The target is an RNA polymerase sigma factor from Gammaproteobacteria, possibly just one domain of it.

Target sequence: MIPEVERDLIRRARSGSLDAFDALMRAHQDRLYRFVLVRGASSADAQDIVQDTFLAAWRYLDGYRERWRFSTWLYTIARRQASGRRMDHAELPESLVDPGDGPDQAASAGQRRENIWPVARKLLPSDWFGVLWLYYAEDRKTGEIARILGRSAAWVKVTLHRSRKRLAELIDAADWLPEEVVSK

Starting minibinder: DLKEAKKELINLFKQILKDAKGSLKEYKQAKKELKKAKKKGASKGEIGFAEFEVDDALETFQNNIEDLVVVKALIDLLDAKLDDDDDDDDDDD

This is the structural model for those sequences.
Amino acid sequence: MIPEVERDLIRRARSGSLDAFDALMRAHQDRLYRFVLVRGASSADAQDIVQDTFLAAWRYLDGYRERWRFSTWLYTIARRQASGRRMDHAELPESLVDPGDGPDQAASAGQRRENIWPVARKLLPSDWFGVLWLYYAEDRKTGEIARILGRSAAWVKVTLHRSRKRLAELIDAADWLPEEVVSK
Amino acid sequence: DLKEAKKELINLFKQILKDAKGSLKEYKQAKKELKKAKKKGASKGEIGFAEFEVDDALETFQNNIEDLVVVKALIDLLDAKLDDDDDDDDDDD
Repeated sequence: MIPEVERDLIRRARSGSLDAFDALMRAHQDRLYRFVLVRGASSADAQDIVQDTFLAAWRYLDGYRERWRFSTWLYTIARRQASGRRMDHAELPESLVDPGDGPDQAASAGQRRENIWPVARKLLPSDWFGVLWLYYAEDRKTGEIARILGRSAAWVKVTLHRSRKRLAELIDAADWLPEEVVSK
Repeated sequence: DLKEAKKELINLFKQILKDAKGSLKEYKQAKKELKKAKKKGASKGEIGFAEFEVDDALETFQNNIEDLVVVKALIDLLDAKLDDDDDDDDDDD
């Protein structure tokens, strides 16, 4: 979404426009849903968390300040909505590996290194995977990630470093994506 | 090596401690703002946002404290290993 269009929608939604808020929801719901899945929610729980997040956002919109991006604020609400629920660490849906989603504008690891996400999910602790996803898949700065996750910026920076190192070691171990798995 | 790793963990501890102090300050400020909003008779949306900010700041502070506990445990582990390496001469002359 173009930032100027988003600011206009927020302004109109604050004035009570449900149509403007509905447009904000449609613009953010797919990314928000993926984020909730990345955090370990089942598909059913993720749908509920997304709906509860937008309900809370509408309710609190008068207090929203542009100190953070609107999406950052939504993710913070979603984190809190999810924290009261039991997480099953459901398998990542296939849509997270879809290279056509455009959120992989960072070097999506060239050809098929987008397939790294299911492997990274299995190999990294959940918190580490969340940091990696927000940084590379969503192109967020470490300060934003810290806000979204409710953690120290220092912790986020170290965790990003460790996540990269762990994945580089796996790549150097050769064939953690063997030909048989890829072709068969 | 172990001495360098300990130095880095101590630096990380200091940085997280600074962030924890900041998040505690934000929590106290958020509580103050919630009190003011209620006293002014602010809208339900503004009060709801202020309550959200209090809860969010508290959770962030608690997470920072948990991270400090983990980092401290790692420092203590390295200290134990450095003691084993350093001087098991125990001849304590």

All structures and binding effects described here are computed predictions, and none has been measured.

The first candidate is F49I, on binder helix 2, where Phe49 rests against the target's Tyr60, Gly63, Tyr64 and Trp73. The mutant should bind far less avidly than the starting design, which remains the running best. No reliable complex emerges, so I can only infer that isoleucine, branched close to the backbone, fits poorly where the flat ring lay.

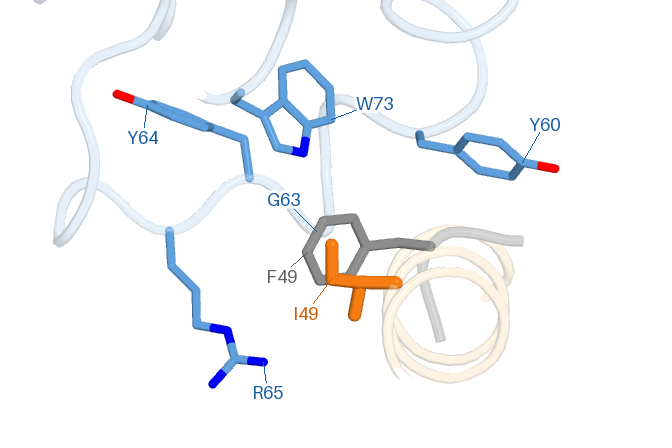
F49I beside target Tyr60, Gly63, Tyr64 and Trp73, with the old side chain gray, the new one orange and target residues blue. The close-ups each come from a single predicted structure, whose polar contacts are dashed; the text goes by what most predictions agree on, which may be fewer bonds.

N64M replaces a helix 2 asparagine that hydrogen-bonds to the backbone of target Ser152. The predicted grip tightens, and this becomes the running best. Met64 gives up the hydrogen bond and lies against Ser152, which suggests that a flexible, nonpolar contact is worth more here.

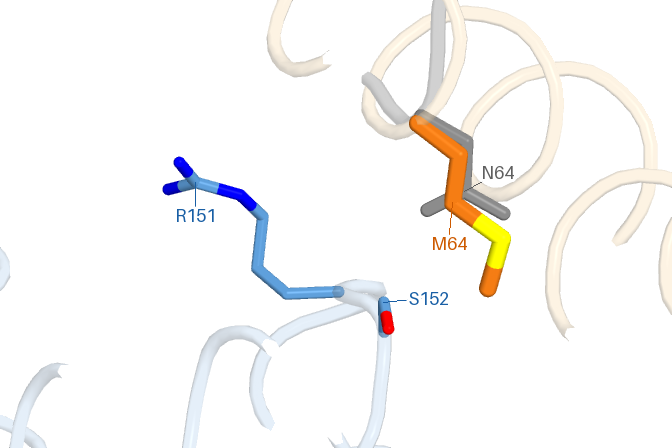
N64M with target Arg151 and Ser152.

M64H swaps that methionine, and its contact with target Ser152, for a ring. Predicted affinity weakens sharply, so Met64 stays. His64 touches both Arg151 and Ser152, and binder Asp55 gains contact with target Arg80, but binder Asp19 loses a hydrogen bond to the target's Ala154 backbone. The rigid, polar ring may unsettle the way this loop seats.

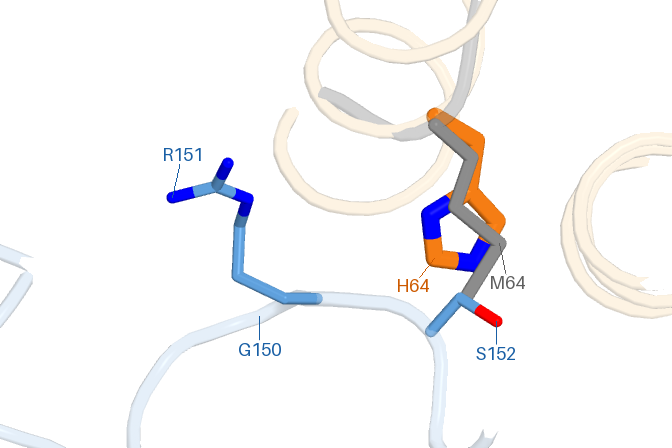
M64H with target Gly150, Arg151 and Ser152.

G48A adds a methyl group on helix 2, where Gly48 only grazes target Tyr60. The computed verdict is neutral, and the mutation is dropped. Ala48 settles against Tyr60 while binder Phe49 loses touch with target Tyr64, so the two changes may cancel.

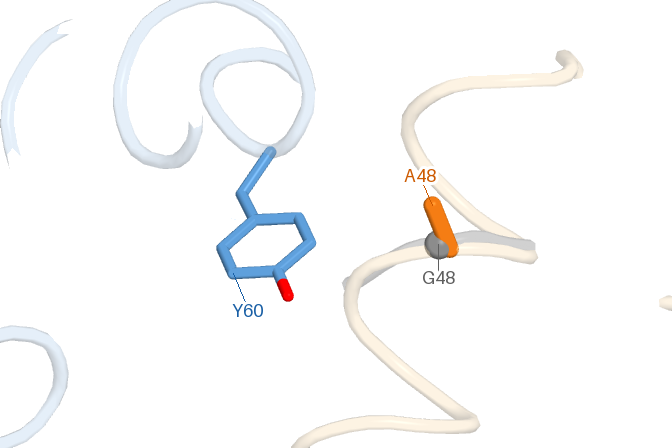
G48A with target Tyr60.

Next come F49Q and D67E together. Phe49 occupies the target's aromatic patch, while Asp67, farther along helix 2, forms a salt bridge with target Arg151 and touches Trp155. With both introduced, the modelled complex is weaker, and neither is kept.

Gln49 hydrogen-bonds to Trp73 but loses Tyr64. Glu67 keeps the aspartate's contacts and adds hydrogen bonds to target Ser152, while binder Ile16 loses its contact with that serine and Asp19 its hydrogen bond. The longer acid may be displacing helix 1, though this pair cannot separate the two effects.

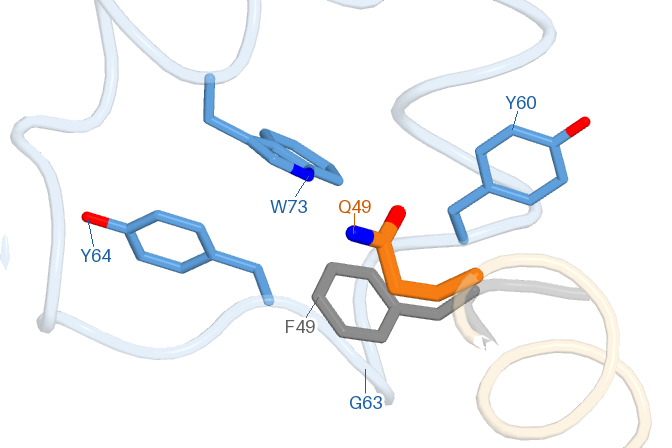
F49Q with target Tyr60, Gly63, Tyr64 and Trp73.

F49L with T60Y changes the same phenylalanine plus a helix 2 threonine that sits against target Gly150. This mutant should bind much less avidly than the running best and is discarded. The model cannot place it with confidence. Leucine might suit the aromatic patch poorly, tyrosine might crowd the backbone at Gly150, or both.

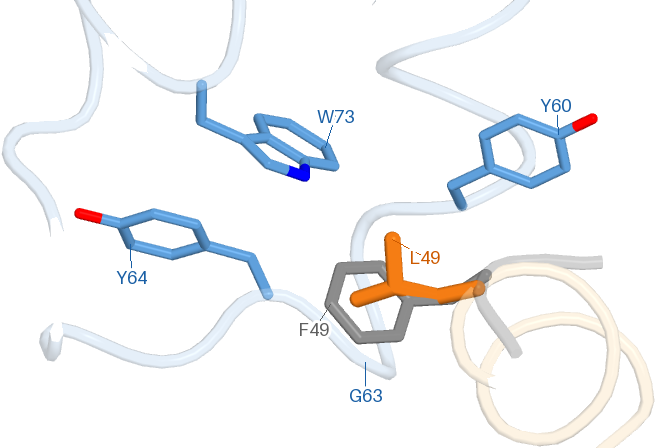
F49L with target Tyr60, Gly63, Tyr64 and Trp73.

D19T with D67W removes two acids. Asp19, on helix 1, hydrogen-bonds to target Ser152 and the backbone of Ala153 and Ala154, and Asp67 meets Arg151 and Trp155. The predicted grip loosens greatly, so both aspartates stay. There is no trustworthy bound structure, but losing a hydrogen-bond network and a salt bridge at once, while adding a bulky indole, could account for it.

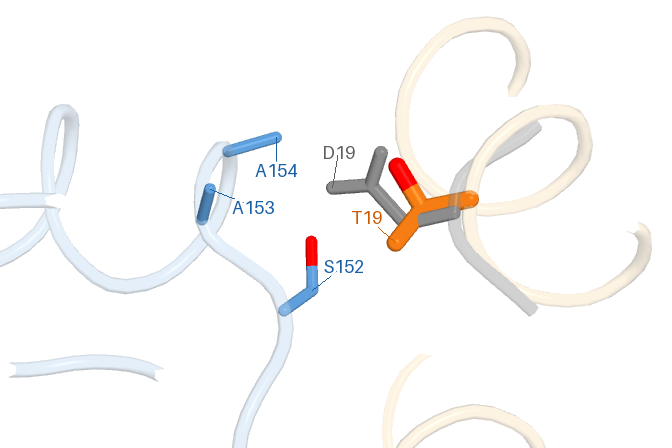
D19T, with the variant overlaid on the earlier design's pose, beside target Ser152, Ala153 and Ala154.

L12R puts a charge on helix 1, where Leu12 nestles against target Ala154 and Val158. It weakens predicted affinity severely and is rejected. Arg12 ends up near target Arg162, and binder Ile16, Asp19 and Asp67 all lose interactions with Ser152 or Trp155. Repulsion between the two arginines probably disturbs this whole end of the interface.

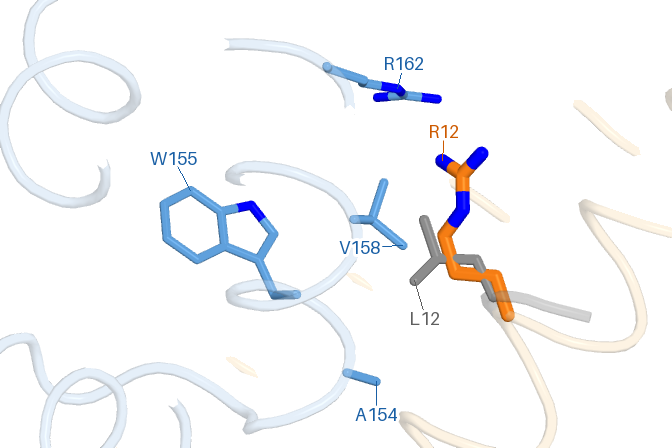
L12R with target Ala154, Trp155, Val158 and Arg162.

F52Y adds a hydroxyl to a helix 2 ring surrounded by target Tyr60, Thr76, Ile77 and Arg80. The computed verdict is a loss, so Phe52 stays. Tyr52 keeps all those neighbors and even hydrogen-bonds to Thr76 and the Ile77 backbone. The contacts alone don't explain the result, although burying a hydroxyl may cost more than the new bonds repay.

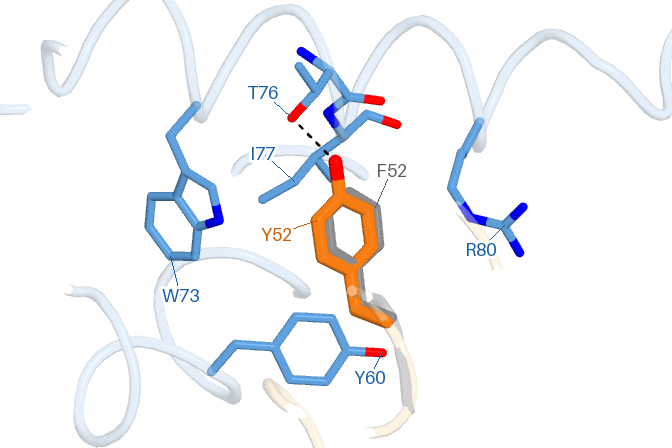
F52Y with target Tyr60, Thr76, Ile77 and Arg80.

G48I returns to the glycine that skims target Tyr60. With isoleucine there, the complex is expected to be far weaker, and the running best stands. No convincing binding mode appears. Since alanine was tolerated, the gap probably holds a methyl group but not a large branched side chain.

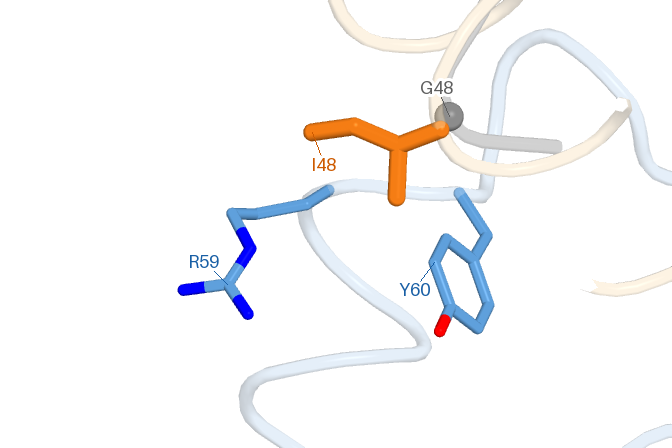
G48I with target Arg59 and Tyr60.

E46Y alters a glutamate early in helix 2 that touches target Asp62 and forms a salt bridge with Arg65. The mutant should bind about as well as the running best and is not adopted. Tyr46 touches Gly63 instead, and binder Phe49 slips off target Tyr64. The salt bridge seems replaceable, perhaps because it also holds the glutamate beside another acid.

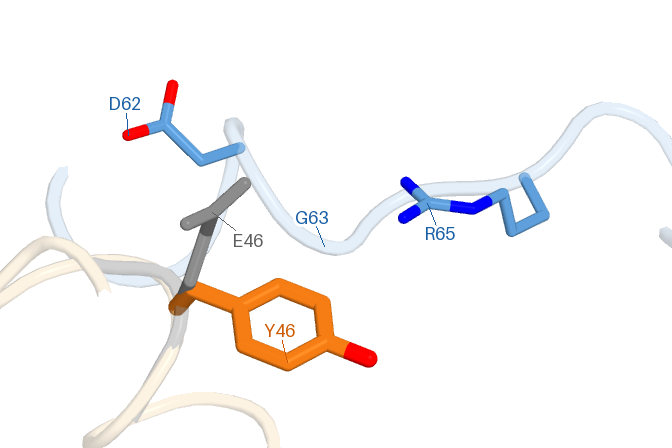
E46Y with target Asp62, Gly63 and Arg65.

E46K with L74E reverses that glutamate's charge and puts an acid late in helix 2, where Leu74 has no lasting target contact. The predicted grip tightens, and both mutations join Met64 in the running best.

Lys46 gives up the Arg65 bridge but stays beside Asp62, Glu74 forms a salt bridge with target Arg162, and binder Ile16 gains contact with target Trp155. Each new charge complements a target neighbor, which is a plausible explanation, but neither mutation is tested alone.

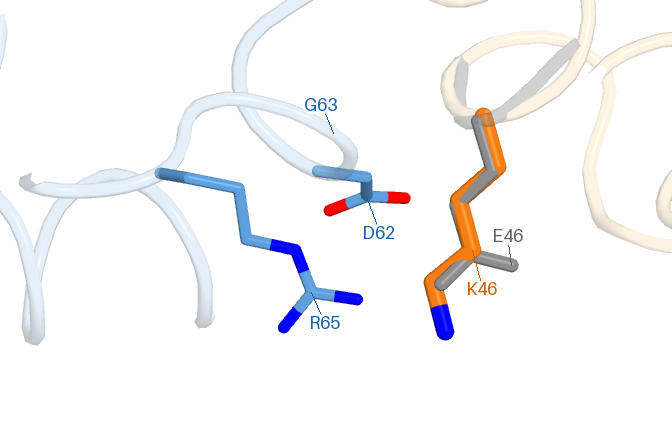
E46K with target Asp62, Gly63 and Arg65.

Now F49Q is tried by itself, again replacing the ring that meets target Tyr60, Gly63, Tyr64 and Trp73. It leaves predicted affinity about as is, and Phe49 is retained. Gln49 loses both tyrosines but hydrogen-bonds to Trp73, which may compensate, even as the salt bridges from binder Glu26 to target Arg67 and binder Glu53 to target Arg147 disappear. This casts suspicion on D67E in the earlier pair, though the background has since changed.

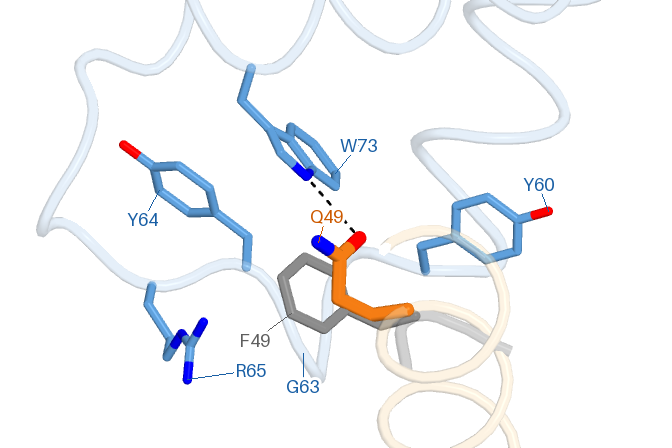
F49Q with target Tyr60, Gly63, Tyr64 and Trp73.

D67N removes the charge from the aspartate that pairs with target Arg151 and touches Trp155. The prediction is a loss, so Asp67 stays. Asn67 still touches Trp155 but offers Arg151 only a hydrogen bond, and binder Glu53 loses its bridge to target Arg147. With the shape nearly unchanged, the missing charge is the likely cause.

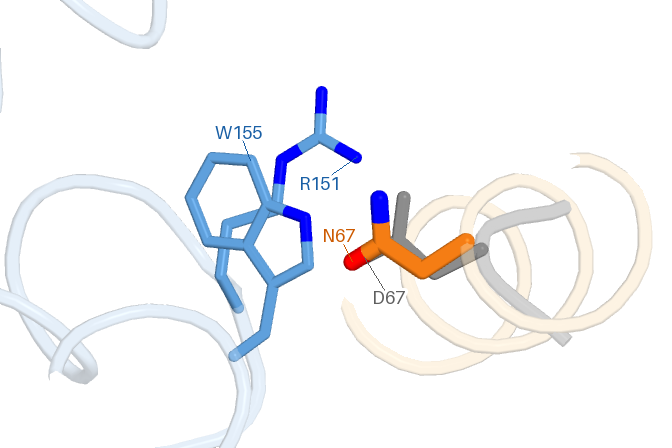
D67N with target Arg151 and Trp155.

G48A with F49N changes both the glycine near target Tyr60 and the phenylalanine in the aromatic patch. With the pair introduced, the modelled complex is essentially no different in strength, and neither is carried forward. Ala48 meets Tyr60, while Asn49 touches Tyr60 and Gly63 and hydrogen-bonds to Trp73 and the Gly63 backbone. Binder Glu26 again loses its salt bridge. As with glutamine, an amide's hydrogen bonds seem able to stand in for the ring.

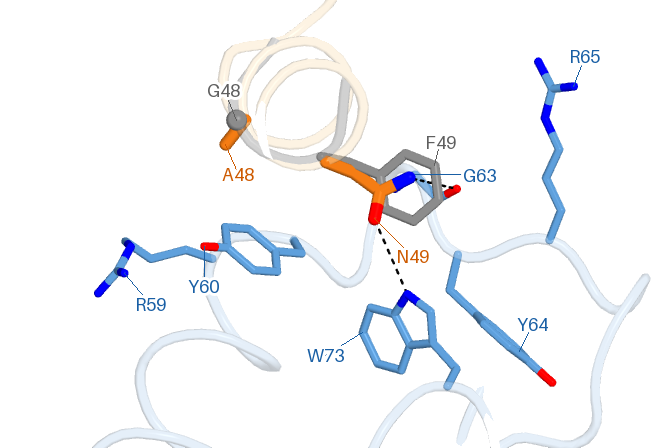
G48A and F49N with target Tyr60, Gly63, Tyr64 and Trp73.

I16R with G45A changes the helix 1 isoleucine against target Ser152 and Trp155, and a helix 2 glycine that brushes Arg59, Tyr60 and Asp62. The mutant should bind far less avidly than the running best and is set aside. Its position on the target is too uncertain to read. Arginine may be unwelcome on this positively charged surface, or the methyl may crowd a close approach.

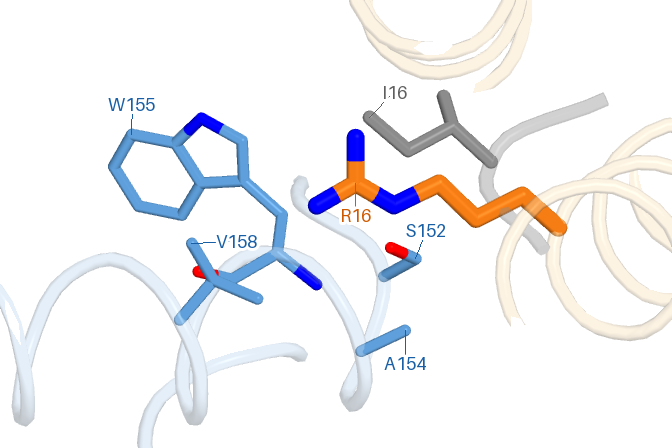
I16R with target Ser152, Ala154, Trp155 and Val158.

E26Q neutralizes the helix 1 glutamate that forms a salt bridge with target Arg67. The predicted grip neither tightens nor loosens appreciably, and Glu26 stays. Gln26 makes no steady contact, so the bridge probably contributes little, consistent with its loss in other neutral candidates.

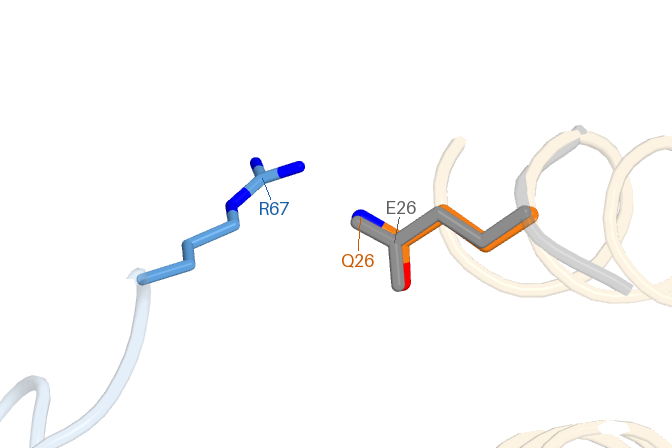
E26Q with target Arg67.

L12A trims the leucine against target Ala154 and Val158. Predicted affinity is roughly unchanged, so Leu12 remains. Ala12 still reaches Val158 and binder Ile16 picks up Ala154, while the Glu26 bridge drops out. The neighbor may be covering for the lost bulk, and the trouble with arginine probably lay in what it added.

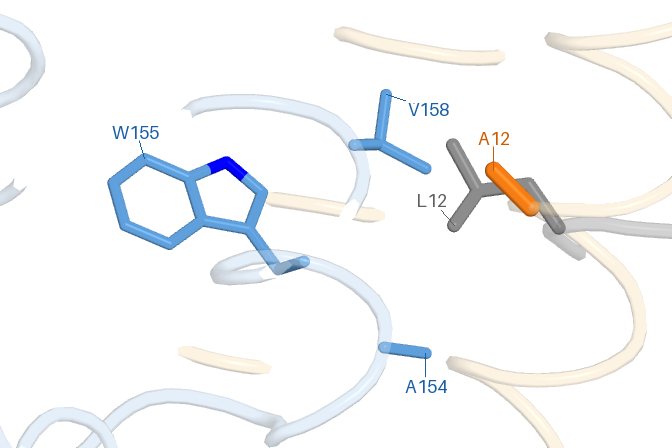
L12A with target Ala154, Trp155 and Val158.

The best design overall carries E46K, N64M and L74E. It is predicted to bind far better than the start, with a confidently modelled interface.

Final sequence: DLKEAKKELINLFKQILKDAKGSLKEYKQAKKELKKAKKKGASKGKIGFAEFEVDDALETFQNMIEDLVVVKAEIDLLDAKLDDDDDDDDDDD

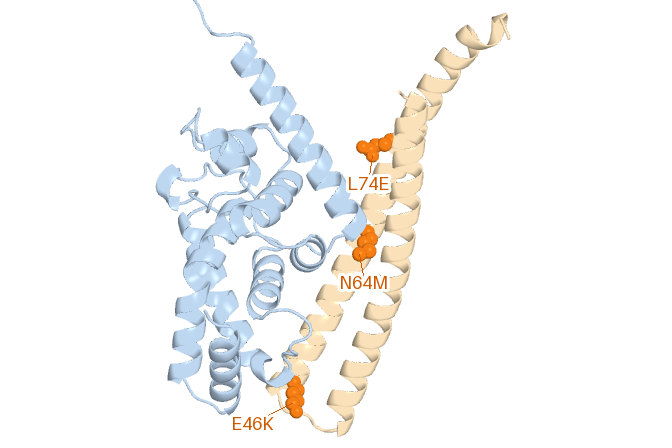
The whole final complex, with the target pale blue, the binder pale orange and side chains that differ from the start as orange spheres.

For this target, the predictions favor acids facing its arginines: binder Asp67 at Arg151 and, as part of a paired change with Lys46 beside Asp62, Glu74 at Arg162. Binder Glu53, Asp55, Asp56 and Glu59 engage target Arg79, Arg80 and Arg147, though they were never varied. The Glu26 bridge looks optional.

Around target Ser152 to Val158, they favor flexible methionine at binder position 64 and a nonpolar residue at 12, with Ile16 and Asp19 retained, although those two were only changed in pairs. On the target's aromatic patch, binder position 52 prefers phenylalanine, 49 accepts phenylalanine or an amide that can hydrogen-bond to Trp73, and 48 should stay small.

The binder changes to avoid, on these predictions, are isoleucine at 48 or 49, tyrosine at 52, histidine at 64, neutralizing Asp67, and arginine at 12, close to the target's Arg162.